Mutational analysis of an antibody Fv designed against a Clostridium DUF2922 domain-containing protein

The target, a DUF2922 domain-containing protein from Clostridium, was represented by the sequence: MIERTARMAFKDVAGKKTNLTIKDVKQDVLDADISALMNSVITNKLLQTESGDLIEMLEAHVITKETKKVDL

The starting antibody Fv had the sequence: VH: EVQLVQSGAEVKKPGASVKVSCKASGYDILFHDHHWVRQAPGQGLEWIGYIFPIFGITTYRRKFQGRVTMTADTSTSTVYMELSSLRSEDTAVYYCARLPGIGLLGLDRAYWGQGTLVTVSS VL: DVQVTQSPSSLSASVGDRVTITCRSSQSVPEINGKYLLSWYLHKPGKAPQLLIYEASKRASGVPDRFSGSGSGTDFTLTISSLQPEDFATYYCQQDDSGLITFGQGTKVEIK

Modelled complex:
């Protein structure tokens, strides 16, 4: 079974890292799609921490997990 | 101001299909997940599925898999839900919504369309 | 599939009463940044549901402070500290598990 997760890291006004994680992302998701979402999150203030707004995109990963059942 | 405006009420025969539209204003639908929820007479809220346009994600509750299709048209800022092979138990008010959940944290609001009554009768 | 059960299914109460509604999920409710993806709604016939509480405990904008939410893990509570005439409605909890939304069956709060 293959699971794909997008993990997007931001810095808030206090300099702390916050992650946004989306599961079940399509195999053909583009880096540009992820960048556009992250830019929208910052520009439109869609996500906030206790400290306030997100101000910077730090990194993003698409994590692919393959699980194979082993017959015993 | 975020608004979700749905298409009008529909009367359908069993076996037909219905396609409900949800026109969004005040935001870019590309960057948000959109949910469809229904309420049959005398019943609670029942989640149908969601679409997240930028990721191309569509996910349907198993009960509706194979009968429901959700699409989005970013150029018209409209999301759609089509339900096929209608039965009398599909009679309900259908809502489109942005719900607190996946995609975007910190949403302190939910946005609901006004609802669309779909009546399935012979 | 995640099952979400509210208790009670209905109750009768008078204006001024303290009302407590519980929501139990069959699995731990997901967290993002230590915040539970669990919400509470008020629903009246002919109207769209109204968000009361998000992230288990935060009041949505414009919601009176008589509404509060609490809980963790699988068990969550909505409390109305002093019931008002406009609070007679059906209440739903909602959880989000990676986009899979589950509503509780609802709790109808009726005038006594």
């Amino acid at each position: 079974m293959i699971e794909r997760t997008a993990r997007m890291a931001f810095k808030d006004v206090a300099g702390k890292k916050t992650n946004l994680t989306i599961k079940d992302v399509k195999q053909d998701v583009l880096d540009a799609d992820i960048s556009a979402l992250m830019n929208s999150v910052i520009t439109n203030k869609l996500l906030q921490t206790e400290s306030g707004d997100l101000i910077e995109m730090l990194e993003a990963h698409v994590i692919t997990k393959e699980t194979k059942k082993v017959d015993l | 101001e975020v608004q979700l405006v749905q298409s009008g009420a529909e009367v359908k025969k069993p076996g037909a299909s219905v396609k409900v539209s949800c026109k969004a204003s005040g935001y870019d639908i590309l960057f948000h997940d959109h949910h469809w929820v229904r309420q049959a007479p005398g019943q609670g809220l029942e989640w149908i599925g969601y679409i997240f346009p930028i990721f191309g994600i569509t996910t349907y509750r198993r009960k509706f898999q194979g009968r429901v299709t959700m699409t989005a048209d970013t150029s018209t800022s409209t999301v759609y839900m089509e339900l096929s092979s209608l039965r009398s138990e599909d009679t309900a008010v259908y809502y489109c919504a942005r719900l607190p959940g996946i995609g975007l944290l910190g949403l302190d609001r939910a946005y609901w369309g006004q609802g669309t009554l779909v009546t399935v009768s012979s | 599939d995640v099952q979400v059960t509210q208790s009670p299914s209905s109750l009768s109460a008078s204006v001024g009463d303290r009302v407590t509604i519980t929501c139990r999920s069959s699995q731990s409710v997901p967290e993002i940044n230590g915040k539970y993806l669990l919400s509470w709604y008020l629903h009246k016939p002919g109207k769209a549901p109204q968000l009361l509480i998000y992230e288990a405990s935060k009041r949505a904008s414009g919601v009176p402070d008589r509404f509060s939410g609490s809980g963790s893990g699988t068990d969550f509570t909505l409390t109305i500290s002093s019931l008002q005439p406009e609070d007679f409605a059906t209440y739903y909890c909602q959880q989000d598990d990676s986009g899979l939304i589950t509503f509780g069956q609802g709790t109808k709060v009726e005038i006594k």

The site comprised a helical stretch of the target from Asp33 to Val41, a strand from Thr18 to Lys23, and loops carrying Asp24 to Val29 and Leu46 to Glu50. It offered hydrophobic side chains, such as Ile22, Val25 and Leu37, alongside charged ones. Binder residues are marked VH or VL and numbered sequentially along each chain. All structures and binding outcomes were computed, not measured. Each variant was compared with the parent sequence, meaning the best design at that point.

The first variant carried VH Ile54His in CDR-H2, where isoleucine rested against target Asp33 and Leu37. It was predicted to rank below the parent sequence. The histidine could not be placed reliably, but its polar ring may have been a poor partner for the target leucine.

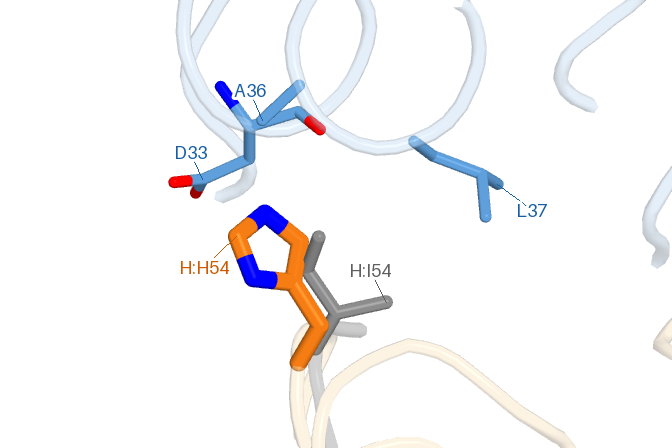
VH Ile54His is shown with the old side chain in gray, the new one in orange, and target Asp33, Ala36 and Leu37 in blue. The close-ups each come from a single predicted structure, whose polar contacts are dashed; the text counts only contacts that most of the models share.

VH Ile54Asn replaced the same helix contact with a small amide. The modeled complex suggested looser binding than that of the parent sequence. No dependable geometry emerged, although asparagine is close to isoleucine in size, which pointed to lost hydrophobicity as a cause.

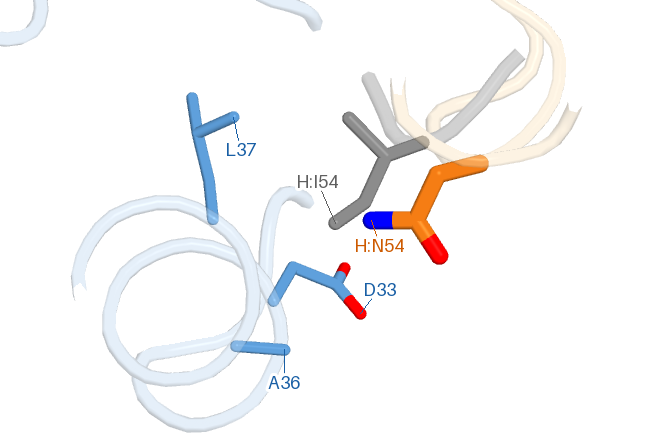
VH Ile54Asn is laid onto the pose of the parent sequence, beside target Asp33, Ala36 and Leu37.

VH Ile54Arg put a positive charge where isoleucine met target Asp33 and Leu37. By prediction, this variant bound less well. Arginine can in principle pair with aspartate, but its position was uncertain, and any such attraction apparently failed to replace the nonpolar packing.

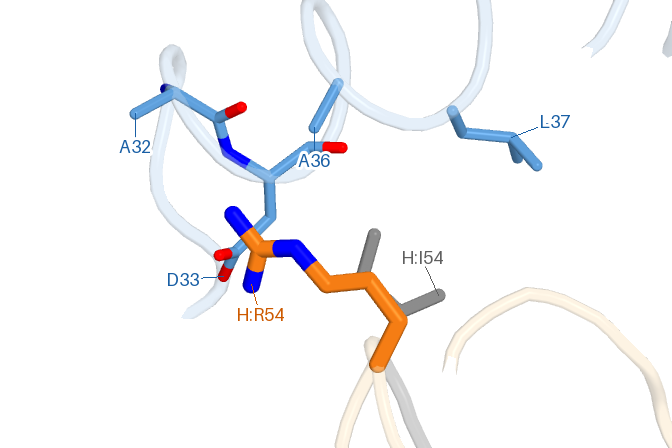
VH Ile54Arg is laid onto the pose of the parent sequence, beside target Ala32, Asp33, Ala36 and Leu37.

VL Lys35Asn altered a CDR-L1 lysine that grazed target Glu50. Computed binding was weaker than that of the parent sequence. The new contacts could not be established, but a shorter, neutral side chain probably gave up attraction to the glutamate.

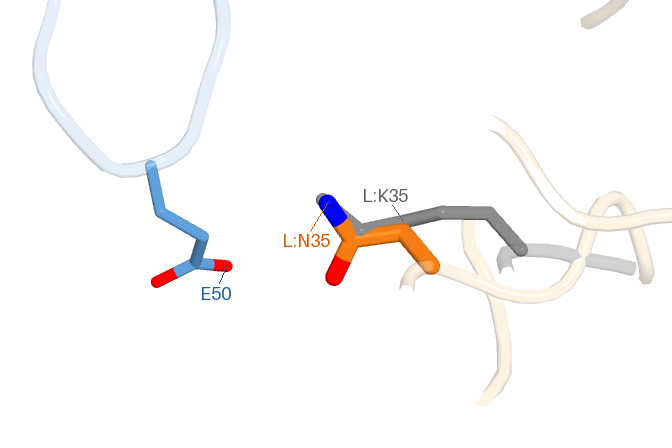
VL Lys35Asn is shown with target Glu50.

VH Ile54Phe + Gly56Asp changed both the isoleucine on target Asp33 and Leu37 and a glycine that brushed target Lys26. Grafting the pair onto the parent sequence loosened its predicted grip. Neither residue was placed with confidence. The ring may have fitted the helix poorly, but this variant did not separate the two effects.

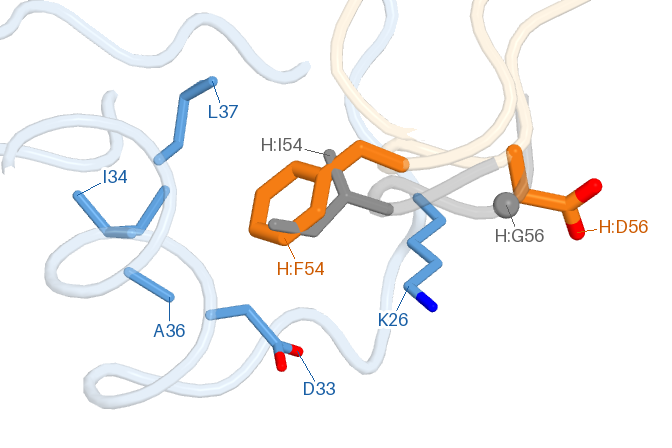
VH Ile54Phe + Gly56Asp is shown with target Lys26, Asp33, Ile34, Ala36 and Leu37.

VH Ile57Tyr enlarged a CDR-H2 residue that lay against target Asp24 and Val25. Predicted affinity fell. The model gave no trustworthy arrangement, so a preference of this loop for a compact aliphatic partner remained an inference.

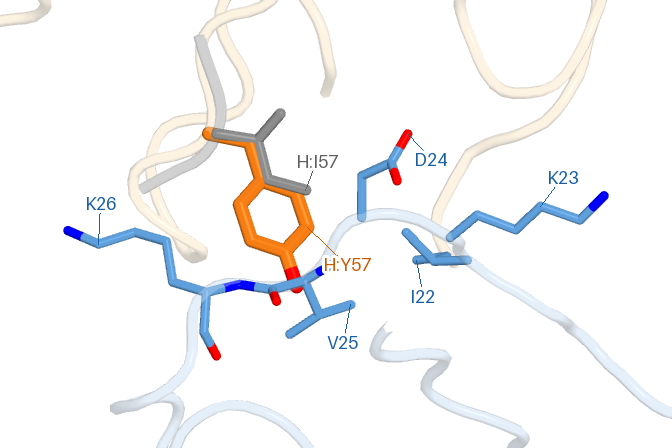
VH Ile57Tyr is laid onto the pose of the parent sequence, beside target Ile22 through Lys26.

VH Phe31Trp + Ile54Tyr enlarged two helix contacts, the CDR-H1 phenylalanine on target Ala36, Leu37 and Ser40 and the isoleucine on target Asp33 and Leu37. The variant was expected to rank below the parent sequence, which was therefore still the starting design. Its contacts were unresolved. Crowding against the helix was plausible, though neither mutation could be blamed alone.

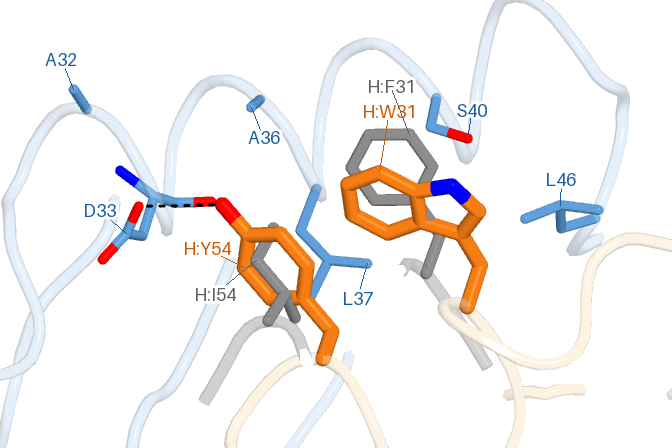
VH Phe31Trp + Ile54Tyr is shown with target Ala32, Asp33, Ala36, Leu37, Ser40 and Leu46.

VH Asp108Asn neutralized a CDR-H3 residue that had no persistent contact with the target. The modeled complex suggested tighter binding, and the mutation was carried forward. The asparagine made no stable contact either, but VH Leu104 now met target Ile22 and VL Lys58 formed a salt bridge with target Glu50, while VH Ile54 lost target Leu37. Removing the charge may have acted indirectly, by resettling the loop or easing repulsion from the acidic residues of the site.

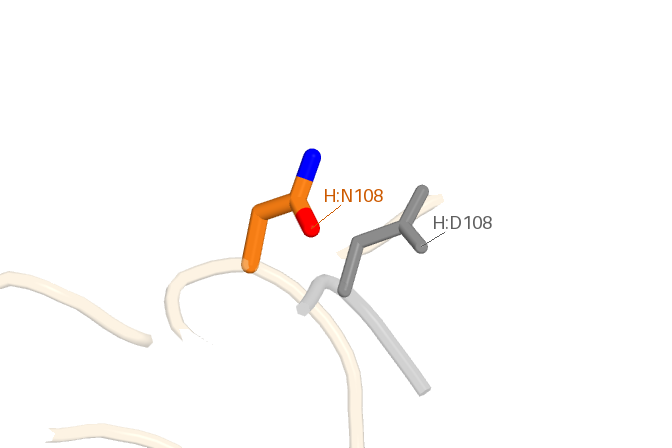
VH Asp108Asn is shown with no target residue near enough to be drawn.

VH Gly56Asp + Ile102Leu changed a glycine whose backbone now hydrogen-bonded to target Lys26 and a CDR-H3 isoleucine without a regular target partner. The variant was predicted to bind better and became the parent sequence. VH Asp56 lay against target Lys26, and VH Leu102 lightly contacted target Thr21 and Ile22. Elsewhere, VH Ile54 regained target Leu37, VH Phe55 reached target Asp33, and VH Leu104 moved from target Ile22 to Leu47. An acid beside the lysine probably helped, although the gain belonged to the pair. The result also cast suspicion on VH Ile54Phe in the earlier combination.

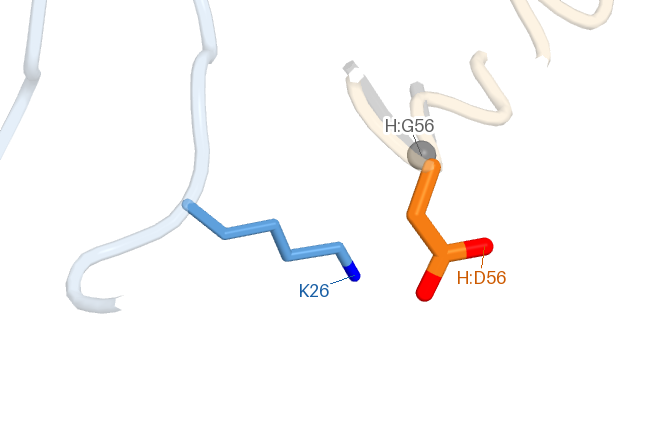
VH Gly56Asp is shown with target Lys26.

VL Leu100Pro altered a CDR-L3 residue that did not consistently touch the target. Computed binding was stronger than that of the parent sequence, and the proline was retained. It too lacked a lasting contact, and VL Asn33 lost a hydrogen bond to target Thr18. The contacts did not explain the gain, though proline may have stiffened the loop.

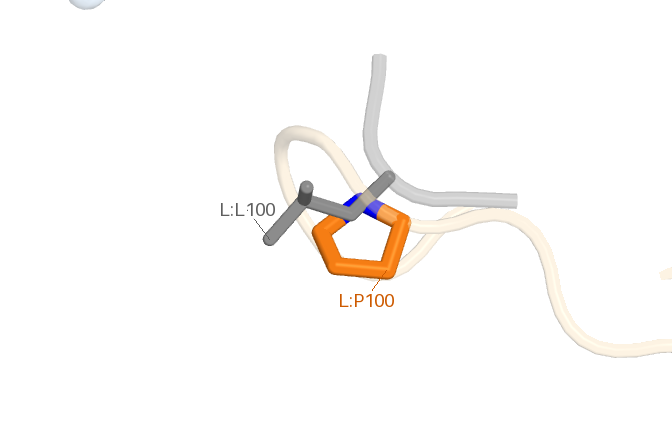
VL Leu100Pro is shown with no target residue within drawing range.

VH Asp56Glu lengthened an acid that by now both packed against target Lys26 and formed a salt bridge with it. Introducing it left the predicted grip about the same, and aspartate was kept. Glutamate preserved the salt bridge without the packing, suggesting that charge mattered more than length.

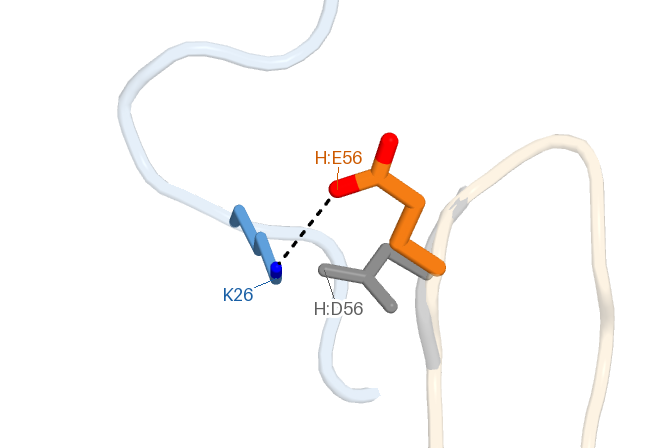
VH Asp56Glu is shown with target Lys26.

VL Lys58Tyr replaced the CDR-L2 lysine that paired with target Glu50. Predicted affinity was essentially unaltered, and the mutation was not adopted. Tyrosine hydrogen-bonded to the glutamate and lay against it, which may have compensated for the lost salt bridge.

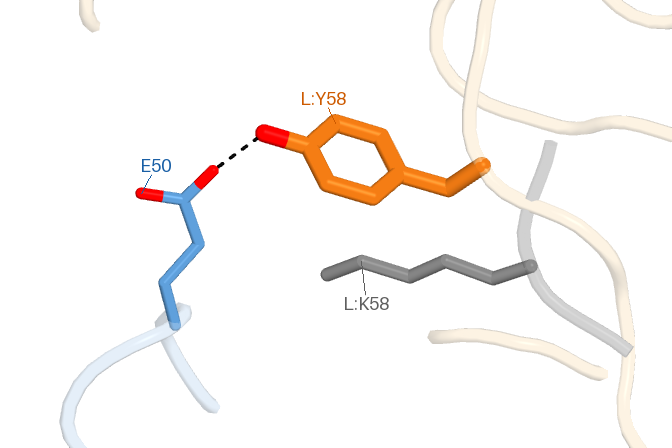
VL Lys58Tyr is shown with target Glu50.

VH His32Leu + Thr59Asn changed a CDR-H1 histidine resting on target Leu46 and a CDR-H2 threonine in marginal contact with target Asp24. The variant was predicted to rank alongside the parent sequence and was set aside. Leucine maintained the packing and asparagine hydrogen-bonded to target Asp24, while VL Asn33 lost its packing against target Thr18. These changes may have been minor or may have offset one another.

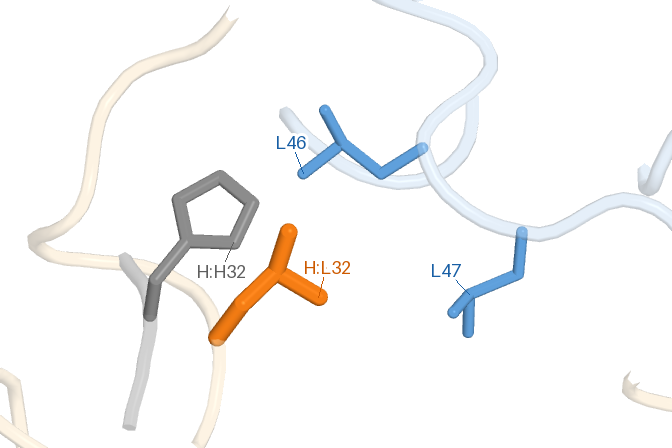
VH His32Leu is shown with target Leu46 and Leu47.

VH Asp56Gly + Gly103Arg removed the acid paired with target Lys26 and enlarged a CDR-H3 glycine that skimmed target Leu20 and Thr21. The modeled complex suggested much looser binding. VH Gly56 only grazed target Lys26 and VH Arg103 scarcely met target Leu20, although VH Thr59 gained a hydrogen bond to target Asp24. Both the lost salt bridge and the added bulk beside the strand could have contributed.

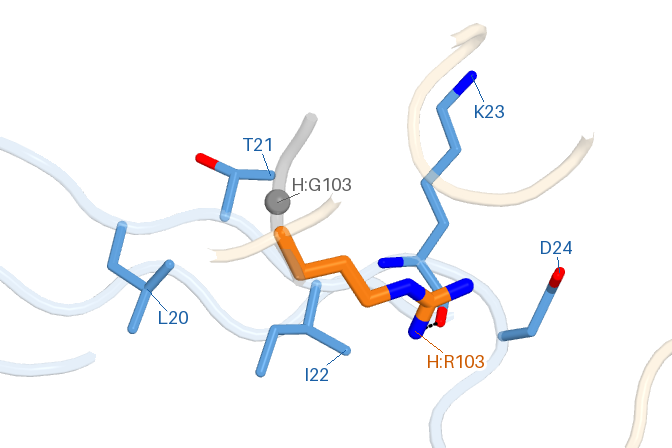
VH Gly103Arg is shown with target Leu20 through Asp24.

VL Lys58Arg exchanged the lysine bridging to target Glu50 for another basic residue. The variant was expected to bind about equally well, and lysine was kept. Arginine made only glancing contact with target Thr49 and Glu50, so this salt bridge appeared dispensable, as it had with tyrosine.

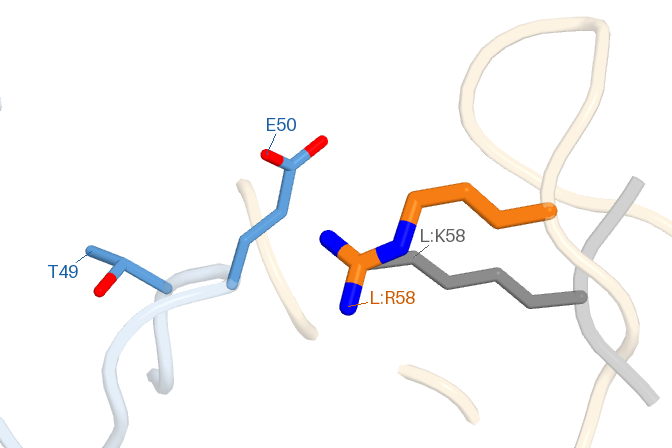
VL Lys58Arg is shown with target Thr49 and Glu50.

VH Phe31Ile + Gly103Ser replaced the ring on target Ala36, Leu37 and Ser40 and the glycine beside target Leu20 and Thr21. Computed binding was far weaker than that of the parent sequence. Neither new residue could be located reliably. Reduced coverage of the helix, a need for glycine in CDR-H3, or both may have been responsible.

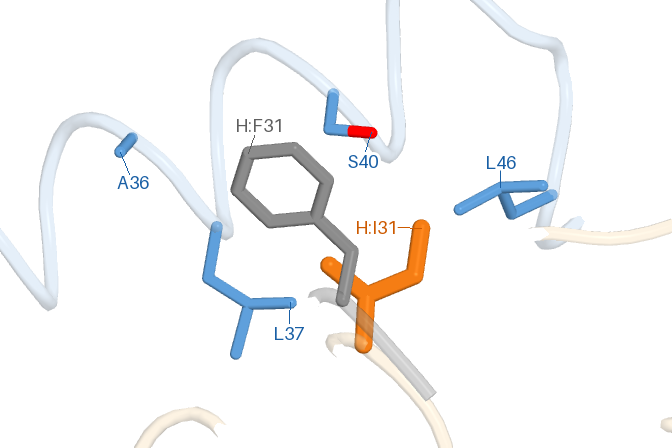
VH Phe31Ile is shown with target Ala36, Leu37, Ser40 and Leu46.

VH Asp56Leu swapped the acidic partner of target Lys26 for a nonpolar residue of similar shape. Predicted affinity was reduced. Leucine made little contact with the lysine and could form no salt bridge. Together with the tolerance of glutamate, this implied that negative charge was the useful feature here.

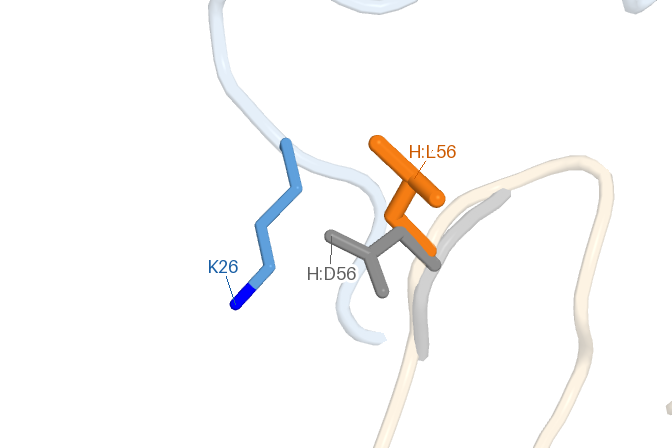
VH Asp56Leu is shown with target Lys26.

The best design overall combined VH Gly56Asp + Ile102Leu + Asp108Asn with VL Leu100Pro and had the sequence: VH: EVQLVQSGAEVKKPGASVKVSCKASGYDILFHDHHWVRQAPGQGLEWIGYIFPIFDITTYRRKFQGRVTMTADTSTSTVYMELSSLRSEDTAVYYCARLPGLGLLGLNRAYWGQGTLVTVSS VL: DVQVTQSPSSLSASVGDRVTITCRSSQSVPEINGKYLLSWYLHKPGKAPQLLIYEASKRASGVPDRFSGSGSGTDFTLTISSLQPEDFATYYCQQDDSGPITFGQGTKVEIK

It was predicted to bind far better than the starting design, with moderate confidence in the modeled interface. In this complex, VH Asn108 hydrogen-bonded to target Gln48, a contact not seen when it was introduced, and VL Lys35 and Lys58 both formed salt bridges with target Glu50.

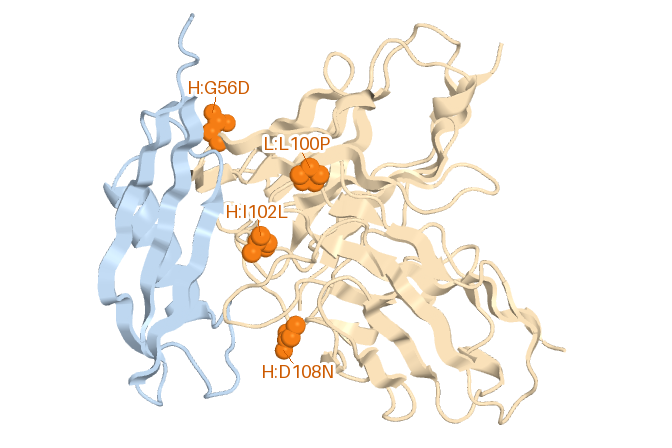
The whole final complex is shown with the target in pale blue, the binder in pale orange, and side chains that differ from the start as orange spheres.

The predictions favored a hydrophobic core supplied by VH, with Phe31 and Ile54 on the target helix, Phe52 and Phe55 spanning target Ile22 and Leu37, and Ile57 against target Asp24 and Val25. Around it they favored an acid at VH 56 for target Lys26 and a lysine at VL 35 for target Glu50. They also preferred neutral asparagine at VH 108 and proline at VL 100, probably in part for indirect reasons. VL 58 accepted lysine, arginine or tyrosine, and VH 32 accepted leucine in the pairing tested. By these predictions, the changes to avoid were polar or bulky replacements of VH Ile54, tyrosine at VH 57, and loss of charge at VH 56 or VL 35. VH Phe31 and Gly103 also seemed best preserved, although that evidence came only from paired mutations.